Biochemist: The target is a winged helix-turn-helix DNA-binding protein from Desulfoluna: MAMGLKGNIASSVYRRSVRDDLGEVSLDSRMLTLLMQLNGEKNTAELAGELGLTLSDIRDVLIRLDHLGLIEEVVSSVPTLSGDFYPFLADQLSKAMGPMAEILLEDLLQEMALERESIPLTRAAELVDALAREIPRDEKRAEFQQVLLSKLKNF

The starting design is a 94-residue minibinder: GKEEIDARKRVSFKEILKTLAENFEEEAGKKIKKLQSQVDKLSVEETGKLIMKLIVKLAIKFDKMYAETKDKKEKKEAERKIAIIEALGNILEQ

Modelled complex:
Amino acid sequence: MAMGLKGNIASSVYRRSVRDDLGEVSLDSRMLTLLMQLNGEKNTAELAGELGLTLSDIRDVLIRLDHLGLIEEVVSSVPTLSGDFYPFLADQLSKAMGPMAEILLEDLLQEMALERESIPLTRAAELVDALAREIPRDEKRAEFQQVLLSKLKNF
Amino acid sequence: GKEEIDARKRVSFKEILKTLAENFEEEAGKKIKKLQSQVDKLSVEETGKLIMKLIVKLAIKFDKMYAETKDKKEKKEAERKIAIIEALGNILEQ
């Protein structure tokens, strides 16, 4: 299946792979750096932010790696957290840090390129941890993390 | 100059190959030993390409092992090996 590297790639996840036998490989610095980060865990927007690249820059590098047959798209079969997860998360965050909770949550979802109604289960712990770091009181942070860990076990 | 840059790269290559030898003997020991013996004989460009190819091959090998193994101990070991490979890739590009 041809990859859609020309469209919106912000939420797409890629991993390093060899489609054909590994032949002559000549990667510039940016290509090798990105390839070493492509472990199938982070989406393109997150990687661009971590590497200080625009989405246009990272797309160009991904196209070059794809031409060499060194990446593949991770087509997620991971269940997403639907139903009551987002309202529950928002309620718990509000209890822990007050009225700025919704703004932080929306900002972080946008930063991680996650949709509120389809958060992948494998990304949920990362999201909870990132939110917890913004909770100033240690007791509330610990309670938030514990409650969300318990909720995630029910999915 | 170029001679100074190349000398620094060769030092870096030797350190990368030493770490590869310490951690990937079973997977690539013969190739690592051969590269160690050739690092001062080959051009810096050619040596870098060969090390890059080895690092990429090992990364993909252990990514596959991580995904396919059901044994928690083997999964953790693959994860550790992947972390080493990724760090060496970053060093290679300095």

How does it sit on the target?

Structural biologist: The binder is helical, but the prediction cannot place it on the target with confidence. All the structures and binding effects discussed here are computed, and none is measured at the bench.

Biochemist: What does the first round, D63E in the binder's third helix, do?

Structural biologist: Predicted affinity decreases. Glutamate keeps the negative charge and adds a methylene, but neither design has a dependable pose, so contacts cannot explain the difference.

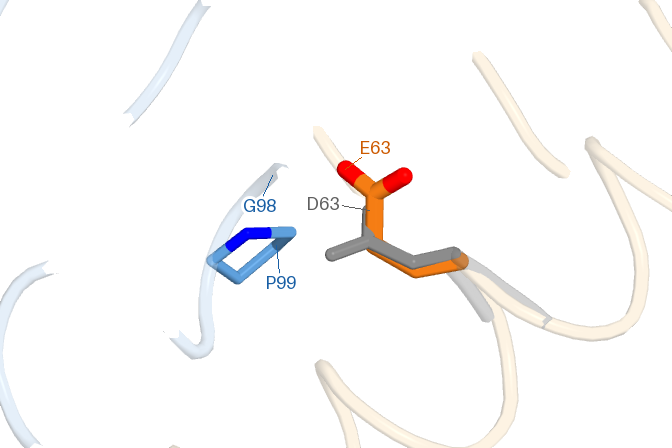
D63E near target Gly98 and Pro99, with the old binder overlaid on the new pose, the old side chain gray, the new one orange and target residues blue. These views use one predicted model apiece and draw its polar contacts as dashes; the text follows the consensus of the predictions, so the two can differ.

Biochemist: And E86M, in the fourth helix?

Structural biologist: Computed binding goes down. An acid gives way to a flexible hydrophobic side chain, and the binder's placement stays uncertain.

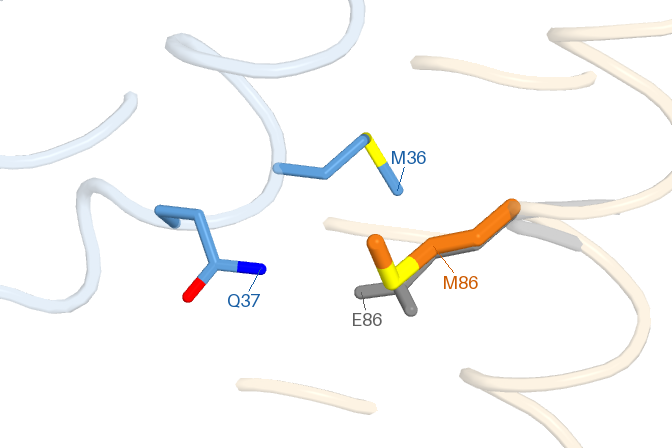
E86M with target Met36 and Gln37, the old binder overlaid on the new pose.

Biochemist: What about A59Y, back in the third helix?

Structural biologist: It is inferior by the score. A methyl group becomes a bulky phenol, still without a trustworthy pose to interpret.

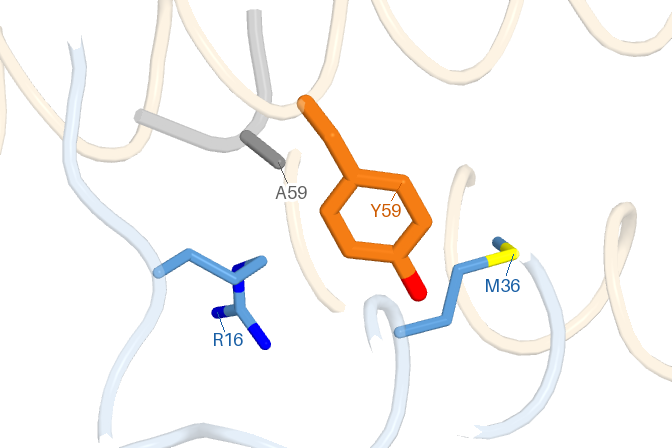
A59Y with target Arg16 and Met36.

Biochemist: How does D63W fare?

Structural biologist: It is predicted to impair binding. Trading the charge for a large indole leaves the placement unresolved, and the starting design remains the running best.

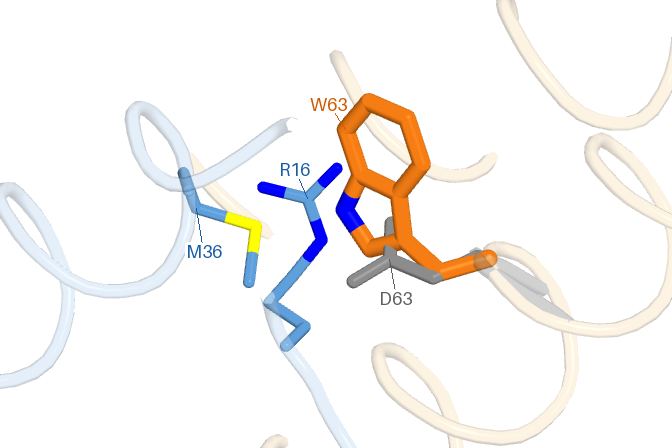
D63W with target Arg16 and Met36, the old binder overlaid on the new pose.

Biochemist: What happens with K49Y, also in the third helix?

Structural biologist: Predicted affinity increases, and this becomes the running best. With Lys49 there is no reliable pose, whereas binder Tyr49 hydrogen-bonds to the backbone of target Leu27, in a loop, and rests against target Leu32, in a helix. A rigid ring tipped with a hydroxyl can do both jobs, which may help fix the binder in place.

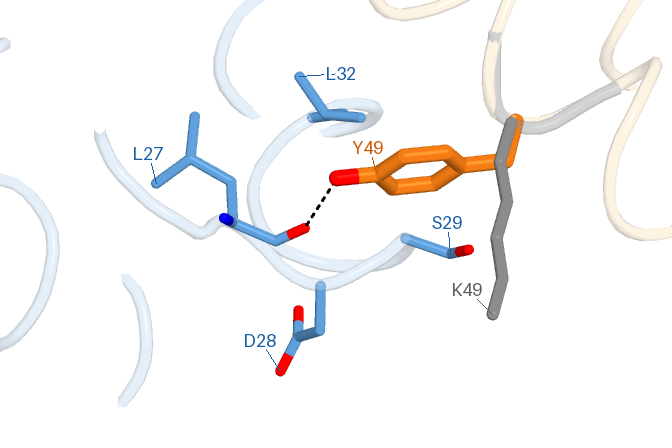
K49Y with target Leu27, Asp28, Ser29 and Leu32, the old binder overlaid on the new pose.

Biochemist: And Y49F at that same position?

Structural biologist: It is predicted to destabilize the complex. Phenylalanine still meets target Leu32 and also lies against Asp28 and Ser29, but it cannot make the hydrogen bond to Leu27. Binder Glu93 also loses its packing against target Thr33. The hydroxyl is the only chemical difference, so it appears to matter, and Tyr49 stays.

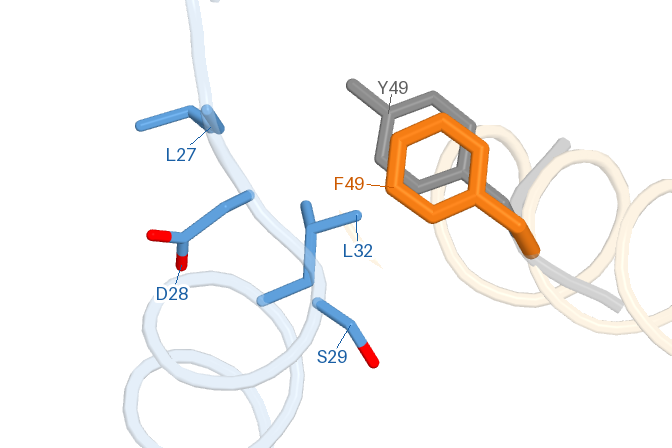
Y49F with target Leu27, Asp28, Ser29 and Leu32.

Biochemist: What does I55Y do, further along that helix?

Structural biologist: Computed binding goes down sharply. Binder Ile55 leans on target Met36, a good hydrophobic match, and with tyrosine the binder can no longer be placed reliably. The longer ring and its polar tip may not fit there.

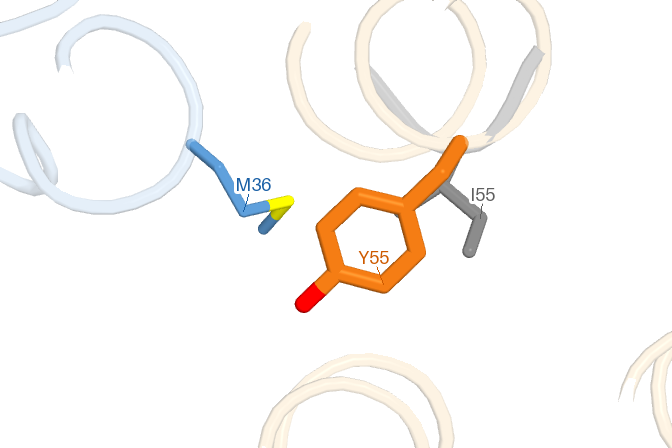
I55Y with target Met36, the variant overlaid on the earlier design's pose.

Biochemist: How does D63E behave now that the binder carries Tyr49?

Structural biologist: Predicted affinity decreases greatly. In the running best, binder Asp63 forms a salt bridge with Arg16 on a target strand, while the glutamate variant has no settled pose. Both carry the same charge, so the shorter reach of aspartate probably suits the site.

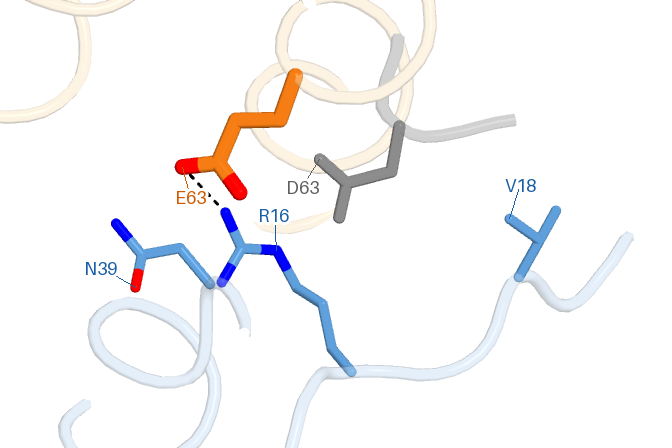
D63E with target Arg16, Val18 and Asn39.

Biochemist: The next round combines K57S+I60F+E93S. What is the result?

Structural biologist: Computed binding goes up substantially, and all three substitutions enter the running best. In the third helix, binder Ile60 touches target Arg16 and Leu22; Phe60 keeps those and extends to Arg19, Leu35 and Leu70. Its ring plausibly fills a patch made of leucines and the hydrocarbon stems of arginines.

Binder Lys57 lies against target Leu22, which Ser57 only grazes. In the fourth helix, binder Glu93 touches and hydrogen-bonds to target Thr33, whereas Ser93 has no lasting contact. Elsewhere, binder Lys64 now meets target Asp20, and binder Ala67 meets target Val18. Phe60 is a tempting explanation, but this round cannot divide the credit.

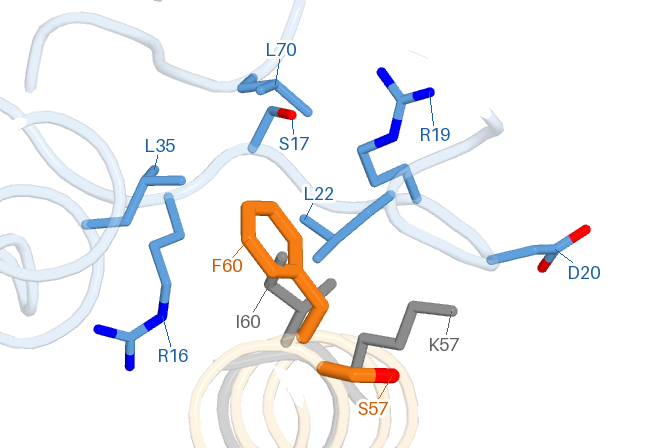
I60F and K57S with target Arg16, Arg19, Leu22, Leu35 and Leu70.

Biochemist: What about S57K alone, restoring the lysine?

Structural biologist: That is inferior by the score, so Ser57 stays and seems to contribute in its own right. Either residue only brushes target Leu22 here, which explains little. Further off, binder Tyr49 gives up target Leu27 and Leu32 for a hydrogen bond to Glu24 and contact with Ser26, while binder Met52 moves from target Met36 to Ser26. That rearrangement may be the cost.

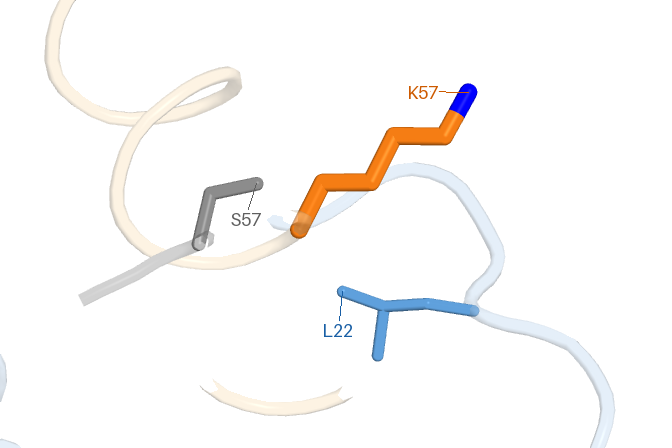
S57K with target Leu22.

Biochemist: How does K30E+A59L+F60M compare?

Structural biologist: It is predicted to impair binding severely. Binder position 30, in the second helix, makes no persistent target contact as lysine or glutamate. Binder Leu59 keeps the alanine's contact with target Arg16 and adds Met36. Binder Met60 retains target Arg19, Leu22 and Leu70 but loses the ring's contacts with Arg16 and Leu35. Binder Tyr49 and Met52 also switch partners as in the previous round. Losing the ring or crowding position 59 could be responsible, but the effects cannot be separated.

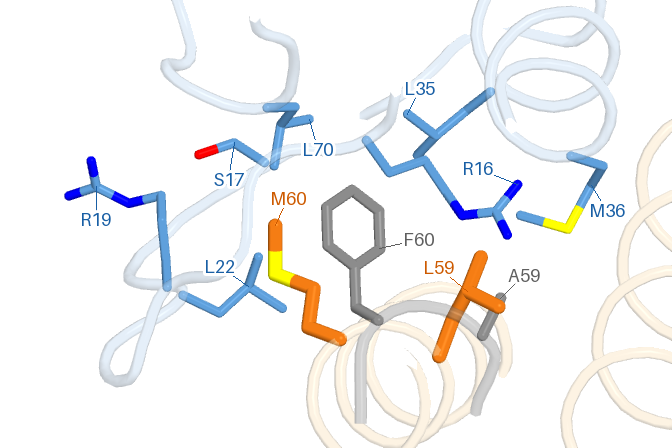
F60M and A59L with target Arg16, Arg19, Leu22, Leu35, Met36 and Leu70.

Biochemist: And S57A+F60V+K61Y?

Structural biologist: Predicted affinity decreases steeply. Binder Ala57 skims target Leu22 as serine does, and neither lysine nor tyrosine at binder position 61 steadily engages the target. Binder Val60 touches target Arg16, Ser17 and Val18, losing Arg19 and the leucines that phenylalanine reaches. The pose shifts: binder Tyr49 leaves target Leu27 and Leu32 for Val25, and binder Met52 leaves target Met36 for Val25 and Leu27. Valine may be too small for the patch, though it is not varied alone.

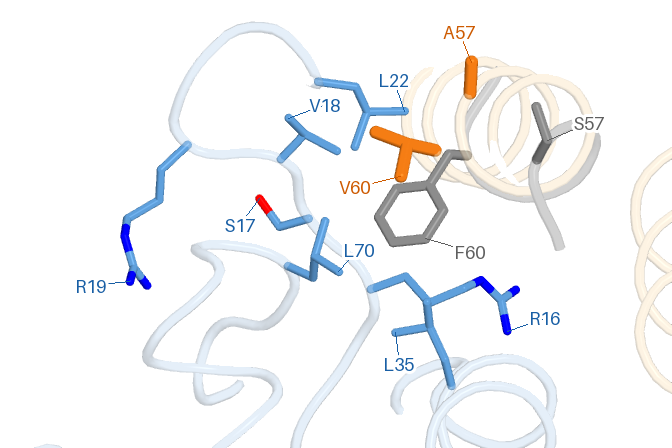
F60V and S57A with target Arg16, Ser17, Val18, Arg19, Leu22, Leu35 and Leu70.

Biochemist: What does F60N do by itself?

Structural biologist: It is predicted to destabilize the complex greatly. The broad packing of binder Phe60 gives way to an uncertain placement. A small polar amide is probably a poor partner for target Leu22, Leu35 and Leu70.

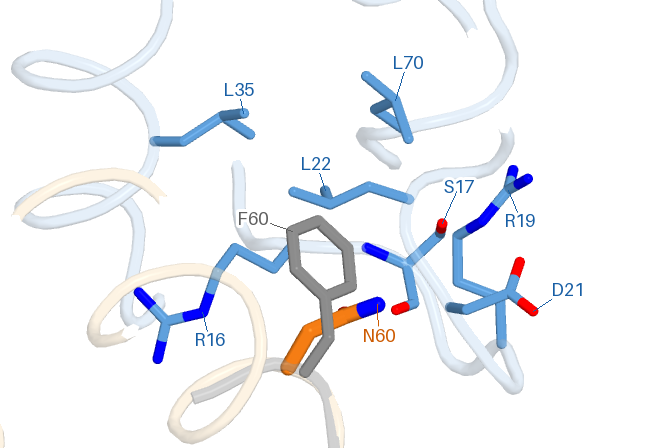
F60N with target Arg16, Arg19, Leu22, Leu35 and Leu70, the variant overlaid on the earlier design's pose.

Biochemist: What about V56I, one helical turn away?

Structural biologist: It is far inferior by the score. Valine and isoleucine at this binder position both contact target Leu22, Leu32, Leu35 and Met36, although binder Ala67 loses target Val18 in the variant. The contacts hardly explain so large a drop. Perhaps the extra carbon in a snug site nudges the helix outward.

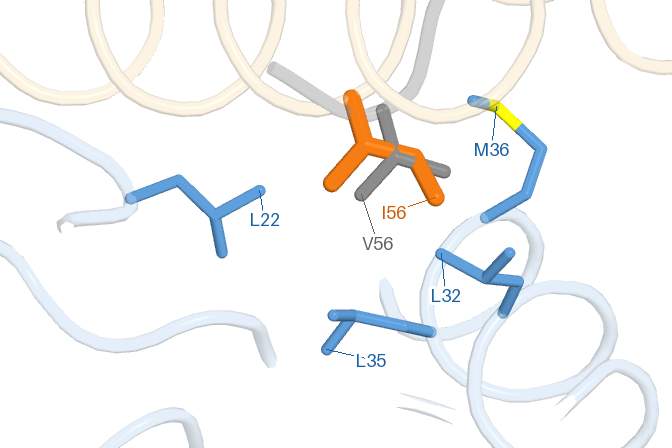
V56I with target Leu22, Leu32, Leu35 and Met36.

Biochemist: How does F60W turn out?

Structural biologist: Computed binding goes down a long way, so Phe60 stays. Phenylalanine nestles among the target's leucines and arginines, while tryptophan yields no convincing pose. Being aromatic is apparently not enough, and the indole may be too large or awkwardly shaped.

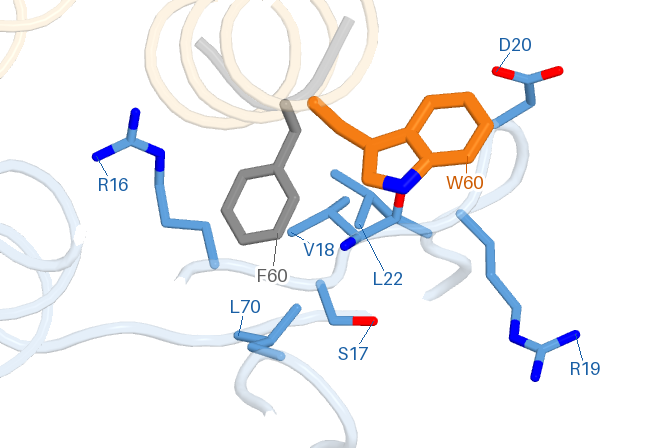
F60W with target Arg16, Arg19, Leu22 and Leu70.

Biochemist: And S93M, in the fourth helix?

Structural biologist: It is predicted to improve binding and joins the running best. Binder Ser93 has no stable partner, whereas Met93 lies against Thr33 and Gln37 on a target helix. Its long, flexible side chain probably covers the nonpolar parts of those polar residues, widening the interface.

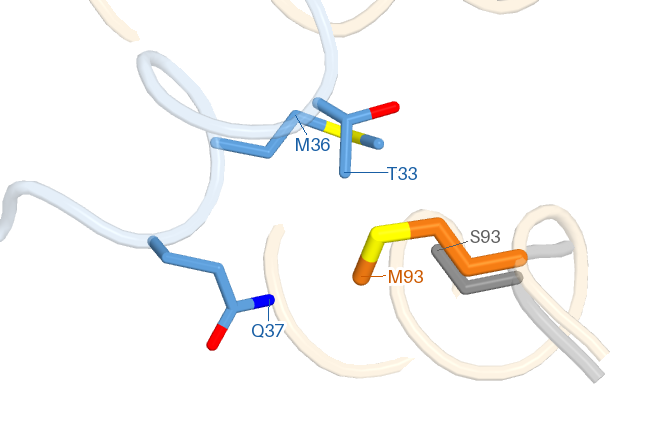
S93M with target Thr33, Met36 and Gln37.

Biochemist: Which design is best overall?

Structural biologist: The one carrying K49Y+K57S+I60F+E93M relative to the start, to which it is far superior by the score. Its interface is predicted with confidence, and its sequence is: GKEEIDARKRVSFKEILKTLAENFEEEAGKKIKKLQSQVDKLSVEETGYLIMKLIVSLAFKFDKMYAETKDKKEKKEAERKIAIIEALGNILMQ

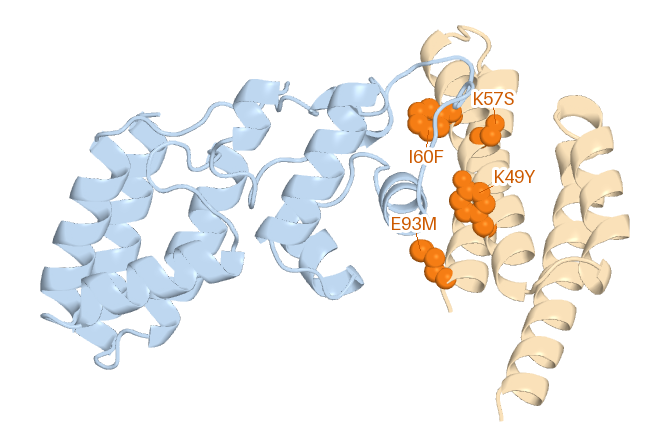
The whole final complex, with the target pale blue, the binder pale orange and the side chains that differ from the start as orange spheres.

Biochemist: So what does this target want from a binder?

Structural biologist: The predictions favor a helix that lays closely fitted hydrophobic side chains across the target's leucines and Met36. At the center, binder Val56 meets target Leu32, Leu35 and Met36, and binder Phe60 spans target Arg16, Arg19, Leu22, Leu35 and Leu70. Binder Met52, Lys53 and Ile55 add packing around target Leu32 and Met36, while the small binder residues Ala59 and Ala67 sit against target Arg16 and Val18, respectively.

Polar contacts flank that center. At one end, the predictions favor tyrosine at binder position 49, its hydroxyl bonded to the backbone of target Leu27. At the other, binder Asp63 pairs with target Arg16, and binder Lys64 with target Asp20. From the fourth helix, binder Glu86 hydrogen-bonds to target Asn39, and methionine is preferred to serine at position 93, beside target Thr33 and Gln37.

The predictions argue against removing the hydroxyl at binder position 49, restoring lysine in place of Ser57, or replacing Phe60 with either a small polar residue or a larger ring. They also disfavor tyrosine at 55, isoleucine at 56 and glutamate at 63. Size seems to matter as much as chemical class here, since a single added carbon can sharply lower predicted affinity.